Q: What is the target, and where does the binder sit?

A: It is a Streptomyces protein containing a 4-oxalocrotonate tautomerase domain. A nanobody is modelled against a site of helices, loops and a short stretch of strand, where hydrophobic side chains lie among several arginines. Every structure and effect on binding here is a computed estimate, and none is a measurement.

Q: Here is the target: MPHFTVHISEAALDETAEEGLIRRLADAVGSVYGKQFSRLVAVDLIGIPQRRRGIGGKPTDHLAPNITLSLREAAYRHPDVPNAPARLITAITDAVADVLGEQTREQVTVGLLSVPEGRSGTGGRVA

And the starting nanobody: EVQLVESGGGLVQAGGSLRLSCVASGISISFTIVAWYRQPPGNERDWVATIFGTITLYADSVKGRFTVSRDNAKNTLYLQMNSLEPEDTATYYCWDFDHSIWGQGTLVTVSS

Predicted starting complex, target first:
């Protein structure tokens, strides 16, 4: 299952942003792999309160969005999707900027995590 | 080498039922996204259904009539098609996401 973990300022999360991020991040995956794959995407939104992010050993008020996507490794090397990692980074950044405003684009960070074959499970079974 | 082989197609009357099979080799269907597509005569391939883990997804046109399932012991994907309509006439293909491998297809013809 494609899975997003979004770390973002608690203050930035309202009903509109929540619904927009959930929808637009799912659609970002669909834009790369095919529209039907949007329906497989899980999104977790994690609000960071003031003072709960640190940079350089100090708490900071700079709570720019940090987006992590976890996919099976095969998706990043998919034969039908050239340059999937770069396309995902672009599509995810566009999705966040469209929801939170263009001023956030330069601050958005995206990490793509890979799950190797045999390293995910559901219901206690490798899946 | 990854191979997918569909079977179970044929001629059926409208309102009837048919079950398609897709036997996989070279992969385990338990660990990948597998799907059914169909290509109506003279048209492009359309997505029908997907199974991934415990998640099943259906195109709106088949929801409630078609059921995708699998038998892990036989490494086989199934498509149970009920309440068939002439618009369901197509060559049906199974597809593996990881390798983008298609089977050769099985023809389903639904007569009125």
């Amino acid at each position: 299952m494609p899975h997003f973990t979004v770390h973002i300022s608690e203050a930035a999360l309202d009903e509109t942003a929540e619904e927009g991020l959930i929808r637009r991040l799912a659609d970002a995956v669909g834009s790369v792999y095919g529209k039907q794959f949007s329906r497989l995407v899980a999104v977790d939104l994690i609000g960071i309160p003031q003072r709960r992010r640190g940079i350089g050993g100090k708490p900071t008020d700079h709570l720019a969005p940090n987006i992590t996507l976890s996919l099976r490794e095969a998706a990043y090397r998919h034969p039908d999707v050239p340059n999937a990692p770069a396309r995902l980074i672009t599509a995810i950044t566009d999705a966040v900027a469209d929801v939170l405003g263009e001023q956030t684009r330069e601050q958005v960070t995206v990490g793509l995590l890979s799950v190797p074959e045999g390293r995910s499970g559901t219901g206690g079974r490798v899946a | 080498e990854v191979q997918l082989v569909e079977s179970g197609g044929g001629l059926v009357q409208a309102g009837g039922s048919l079950r398609l099979s897709c036997v996989a080799s070279g992969i385990s269907i338990s660990f990948t996204i597998v799907a059914w597509y169909r290509q109506p005569p003279g048209n492009e391939r359309d997505w029908v259904a997907t199974i991934f883990g415990t998640i099943t997804l259906y195109a709106d046109s088949v929801k409630g009539r078609f059921t995708v399932s699998r038998d892990n012991a036989k490494n086989t994907l199934y498509l149970q098609m009920n309440s068939l309509e002439p618009e369901d006439t197509a060559t049906y293909y199974c597809w593996d996401f990881d390798h983008s491998i298609w089977g050769q297809g099985t023809l389903v013809t639904v007569s009125s």

Numbering each chain sequentially, without an antibody scheme, what touches what?

A: Binder I33, W95 and F97 gather around target F37, while framework Y37 and W47 meet target Q36. CDR2 covers target M1, R39 and L40, and CDR1 reaches the target's C-terminus.

Q: Mutations are always in the binder, and the parent sequence is the best so far. What does F52->L + F97->W + D98->M do?

A: F52 in CDR2 touches target M1 and R72. In CDR3, F97 nestles among target Y33, F37, A75 and H78, and D98 forms a salt bridge with R72. Predicted affinity decreases sharply, and the variant cannot be placed reliably. Crowding at 97 or the missing charge at 98 could each contribute.

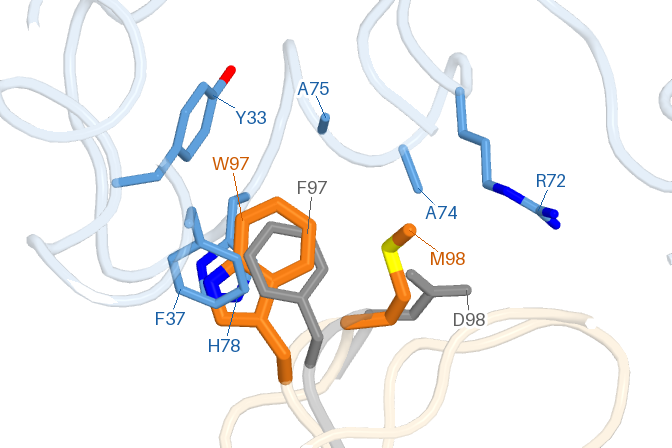
F97->W and D98->M near target F37, R72 and H78, with old side chains gray, new ones orange and target residues blue. Dashes in these pictures mark polar contacts in a single prediction; the text goes by what most predictions agree on, which may be fewer bonds.

Q: And F31->D + F52->Y + T56->L?

A: F31 in CDR1 rests against target V126 and A127, F52 meets M1 and R72, and T56 in CDR2 has no lasting contact. The combination is predicted to be harmless but no improvement, so the parent sequence stays. D31 makes a backbone hydrogen bond with target R72, Y52 hydrogen-bonds to M1's backbone, and L56 stays clear. Polar gains may offset lost packing.

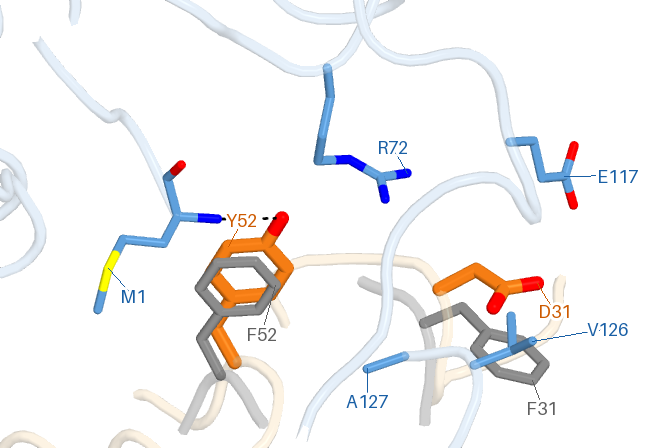
F31->D and F52->Y beside target M1, R72, V126 and A127.

Q: What about F31->L + F97->Y?

A: F31 lies on the target's tail, and F97 in the hollow by target F37. This is predicted to be very damaging, leaving no trustworthy binding arrangement. A hydroxyl may fit poorly in that largely nonpolar hollow, though L31 could share the blame.

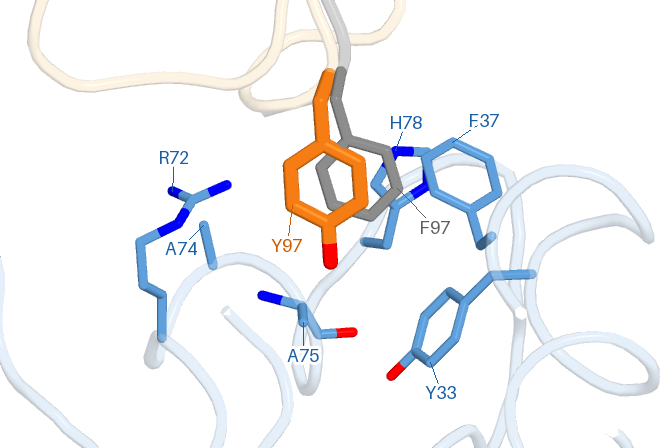
F97->Y overlaid on the parent's pose, among target Y33, F37, A75 and H78.

Q: How does S30->R + S100->A fare?

A: S30 in CDR1 grazes target A127, and S100 in CDR3 hydrogen-bonds to target D80. The modelled interaction gets stronger, and this becomes the parent sequence. The nanobody shifts, with A100 against target A74 and H78, and R30 near the like-charged target R125. Binder F31, I33 and L57 gain target T122, L40 and Q36 respectively, while some contacts with M1, R39 and A74 go. A small nonpolar residue at 100 may permit better seating, but neither mutation is isolated.

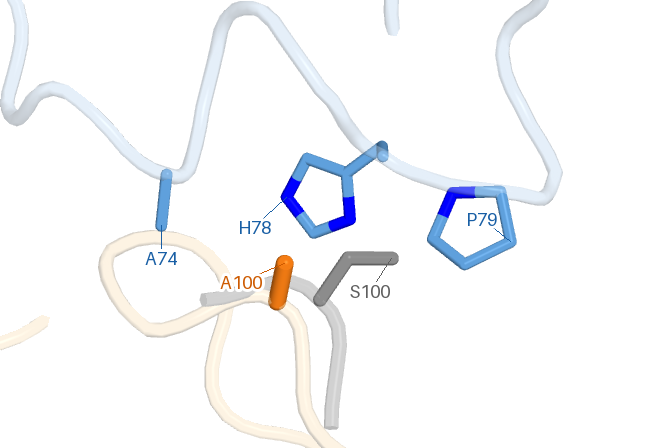
S100->A near target A74, H78 and P79, with the earlier binder overlaid on the variant's pose.

Q: Next is R30->S + T54->S.

A: R30 sits near target R125, while T54 in CDR2 makes no regular contact. Predicted affinity decreases. Neither serine engages the target, so the contacts don't explain the loss. Removing a like charge brings no net benefit in this pairing.

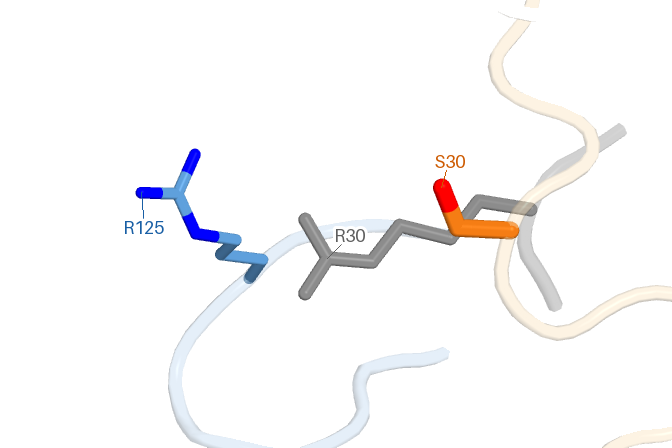
R30->S beside target R125.

Q: What happens with S28->T?

A: S28 in CDR1 stays off the target. The mutation is predicted to be harmful. T28 makes no contact either, so any cause is presumably indirect, perhaps a change in loop shape.

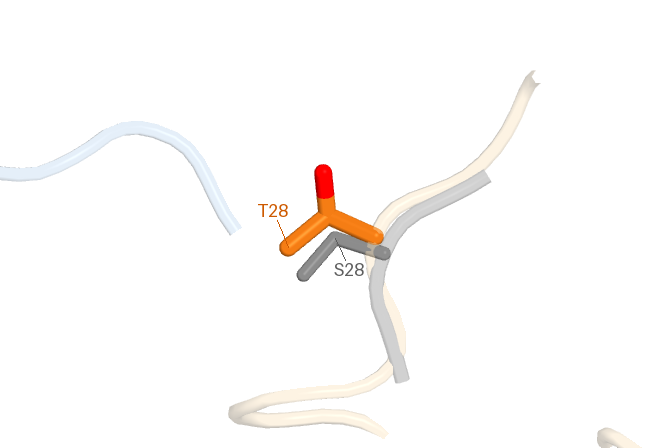
S28->T, with no target residue near enough to draw.

Q: And R30->W + F97->W?

A: R30 neighbors target R125, and F97 occupies the hollow by target Y33 and F37. The modelled interaction gets much weaker, with no dependable pose. Tryptophan may be too large at 97, although W30 adds bulk as well.

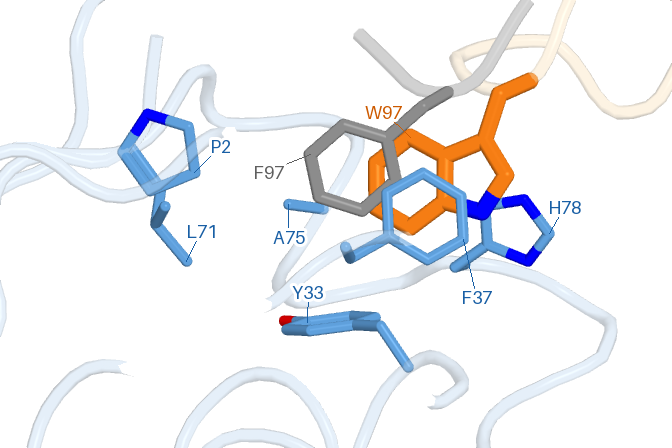
F97->W among target Y33, F37, L71, A75 and H78.

Q: What does T32->D + F52->Y + T56->L do?

A: T32 in CDR1 just brushes target R72, F52 touches target M1, and T56 is out of contact. The set is predicted to be advantageous, and all three enter the parent sequence. D32 forms a salt bridge with R72, Y52 lies against M1 and L40, and L56 remains free. The charge pair is a plausible cause, since the other two mutations appeared earlier without net gain, though in a different background.

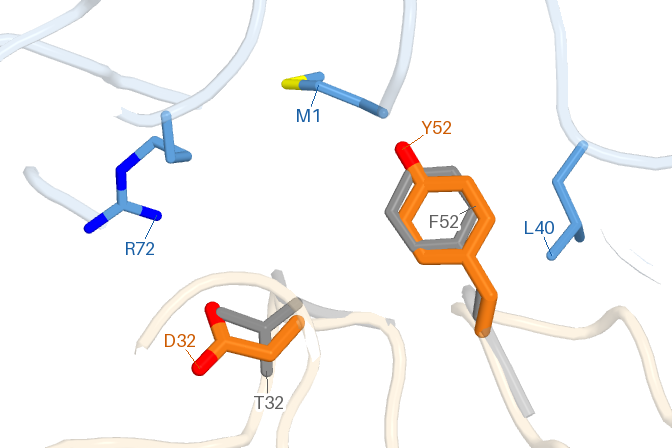
F52->Y and T32->D with target M1, L40 and R72.

Q: How about L57->R + D98->I?

A: L57 in CDR2 spans target Q36, R39 and L40, and D98 leans on target R72. Predicted affinity decreases steeply, and no convincing complex emerges. The variant puts a positive charge by R39 and removes a negative one by R72, and either could hurt.

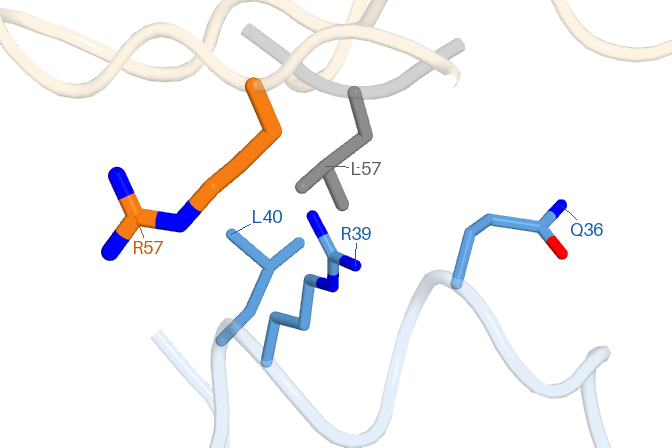
L57->R near target Q36, R39 and L40.

Q: And F31->D by itself?

A: F31 now lies against target T122, R125 and A127. The mutation is predicted to be helpful and joins the parent sequence. D31 keeps T122, forms a salt bridge with R125 and makes a backbone hydrogen bond with R72. Binder D98 also regains its salt bridge with R72. Acid seems to suit this basic patch. Its earlier appearance showed no R125 bridge, so the surrounding sequence and pose probably matter.

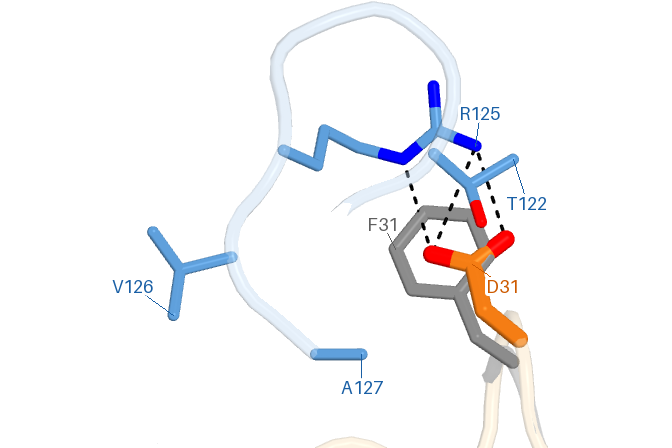
F31->D beside target T122, R125, V126 and A127.

Q: What comes of D31->N + V34->M + Y52->H?

A: D31 engages target R72, T122 and R125, V34 in CDR1 has no stable contact, and Y52 touches target M1. The modelled interaction gets far weaker. N31 keeps only T122, H52 stays on M1, M34 contacts nothing on the target, and binder D98 loses its salt bridge. Asparagine has aspartate's shape without its charge, which probably accounts for part of the drop.

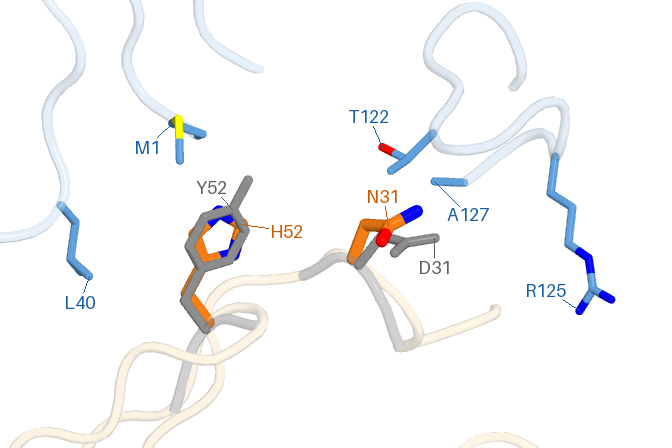
D31->N and Y52->H near target M1, L40, T122 and R125.

Q: Consider I33->Y + Y52->N + I55->L.

A: I33 in CDR1 fits against target F37 and L40, Y52 against M1, and I55 in CDR2 against L40. These changes are predicted to be severely damaging, and the nanobody's position becomes uncertain. Together they may spoil the fit over this hydrophobic surface.

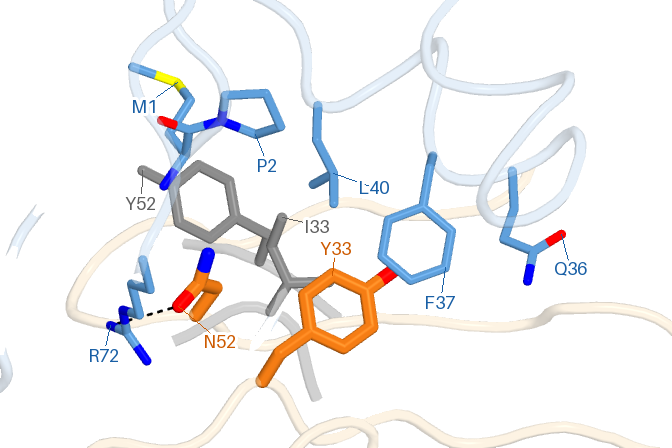
I33->Y and Y52->N around target M1, F37 and L40.

Q: What about L57->Y?

A: L57 contacts target Q36, R39 and L40. Predicted affinity decreases greatly. Y57 retains R39 and L40 and hydrogen-bonds to R39's backbone, but loses Q36, while binder D31 trades target T122 for A127. The larger ring may unseat the binder more than a hydrogen bond can repay.

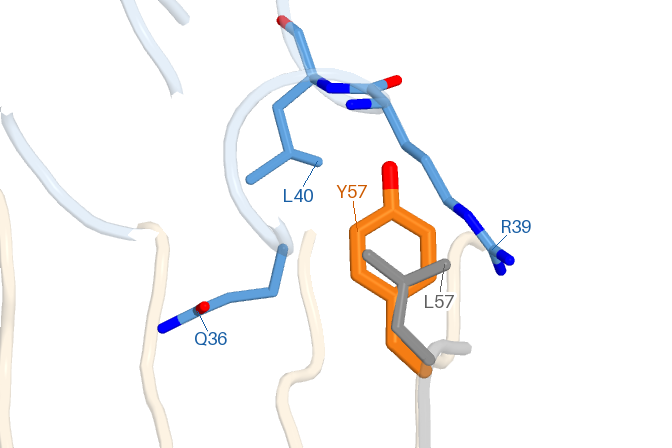
L57->Y alongside target Q36, R39 and L40.

Q: And V34->M + Y52->H, with D31 retained?

A: V34 is away from the target, and Y52 rests on target M1. The pair is predicted to be harmful. H52 keeps M1 and M34 stays clear, but binder D98 loses its R72 salt bridge and D31 moves from target T122 to A127. The loss is smaller than with D31->N included, supporting a role for the charge at 31.

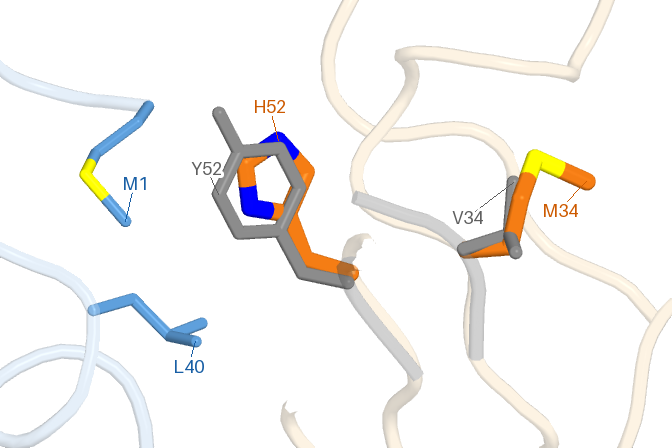
Y52->H and V34->M, with target M1 and L40.

Q: What does F97->G do?

A: F97 touches target Y33, F37 and A75 and makes a backbone hydrogen bond with H78. The modelled interaction gets drastically weaker, and no pose is credible. Glycine likely empties the hollow and loosens CDR3. This single mutation shows how much the prediction depends on F97.

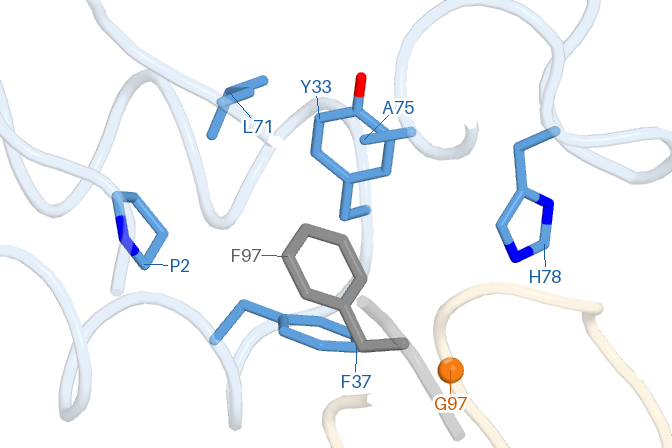
F97->G among target Y33, F37, A75 and H78.

Q: How does D31->H + Y52->W + A100->N fare?

A: D31 pairs with target R125, Y52 meets M1, and A100 sits against A74 and H78. Predicted affinity decreases heavily, without a reliable placement. Losing the acid and enlarging two contacting side chains could all contribute.

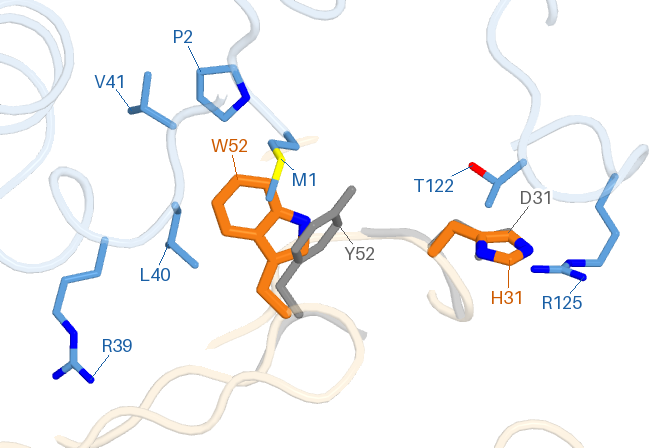
D31->H and Y52->W overlaid on the parent's pose, near target M1, L40, T122 and R125.

Q: Take D31->P + L57->T + D98->Q.

A: D31 and D98 form salt bridges with target R125 and R72 respectively, and L57 covers Q36, R39 and L40. The result is predicted to be highly damaging. P31 keeps the backbone hydrogen bond with R72 and touches A127, T57 retains only R39, and Q98 skims R72 and A74. Other contacts rearrange too. The lost charge pairs and reduced hydrophobic cover are likely causes.

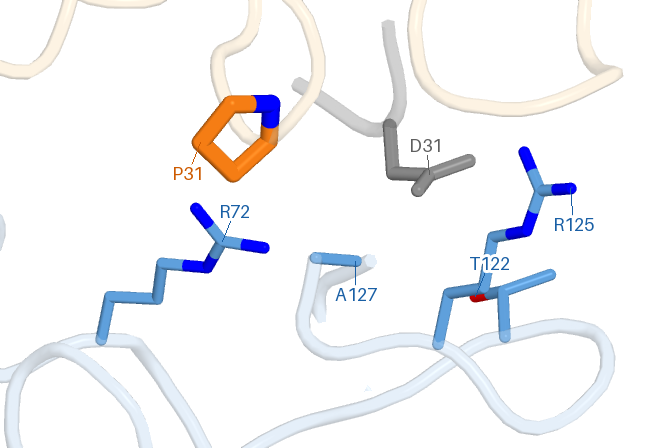
D31->P near target R72, T122, R125 and A127.

Q: And Y52->W + D98->W?

A: Y52 touches target M1, and D98 pairs with target R72. The modelled interaction gets much weaker. W52 spreads over M1, P2 and L40, and W98 over R72 and A75, but neither position 98 nor binder D32 now forms a salt bridge with R72. Extra packing apparently cannot replace that charge pairing.

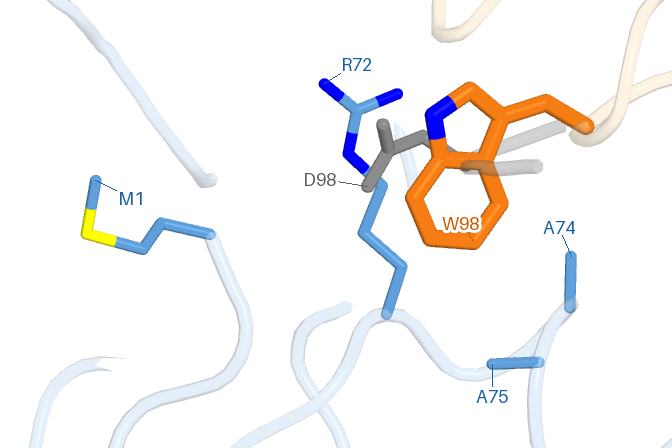
D98->W beside target M1, R72, A74 and A75.

Q: What happens with D96->E + F97->W?

A: D96 in CDR3 only grazes target H78, and F97 fills the hollow by target F37. Predicted affinity decreases markedly, and the pose is unresolved. Every variant with W97 behaves this way, suggesting a poor fit, though it never appears alone.

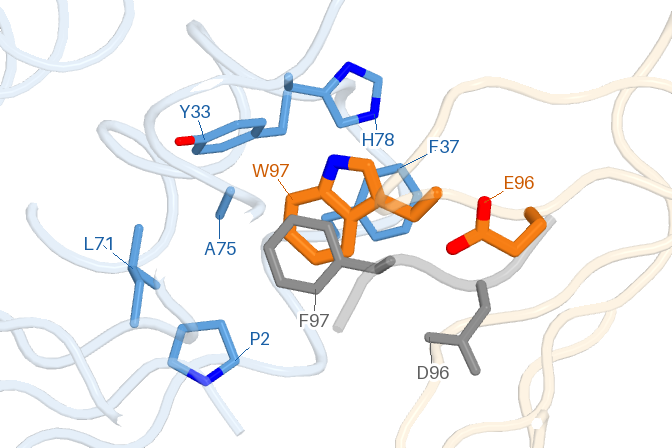
F97->W and D96->E near target Y33, F37, A75 and H78.

Q: Which design is best overall?

A: The one carrying S30->R + F31->D + T32->D + F52->Y + T56->L + S100->A. It has a confidently modelled interface and far higher predicted affinity than the start.

Its sequence is: EVQLVESGGGLVQAGGSLRLSCVASGISIRDDIVAWYRQPPGNERDWVATIYGTILLYADSVKGRFTVSRDNAKNTLYLQMNSLEPEDTATYYCWDFDHAIWGQGTLVTVSS

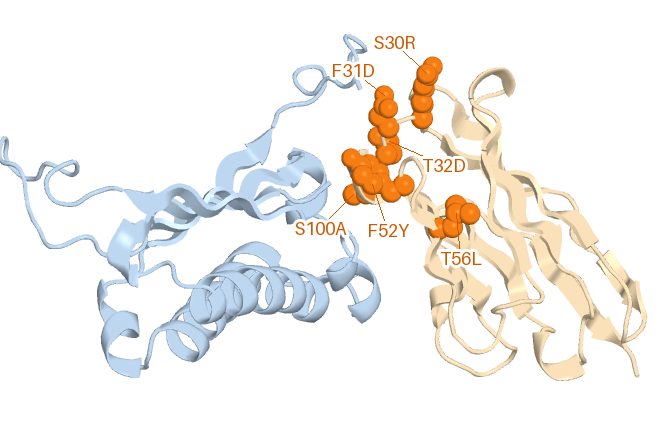
The final complex, with the target pale blue, the binder pale orange and side chains that differ from the start as orange spheres.

Q: So what does this target want from a binder?

A: The predictions favor a hydrophobic center bordered by acids. Binder F97 fills the hollow formed by target Y33, F37 and A75, with I33 and W95 also covering F37. Aliphatic I55 and L57 cover target L40, and Y37 and W47 meet target Q36. Aspartates at binder 32 and 98 pair with target R72, and one at 31 with R125. Tyrosine or phenylalanine at 52 suits target M1, and a small alanine at 100 fits by A74 and H78, although its benefit is not separated from that of R30.

They disfavor replacing F97 or L57, removing the acids, and adding tryptophans simply to touch more surface. Even positions off the target, such as 28, deserve caution. The clearest evidence concerns 31, 57 and 97, each changed alone, while most other preferences are inferred from combined mutations.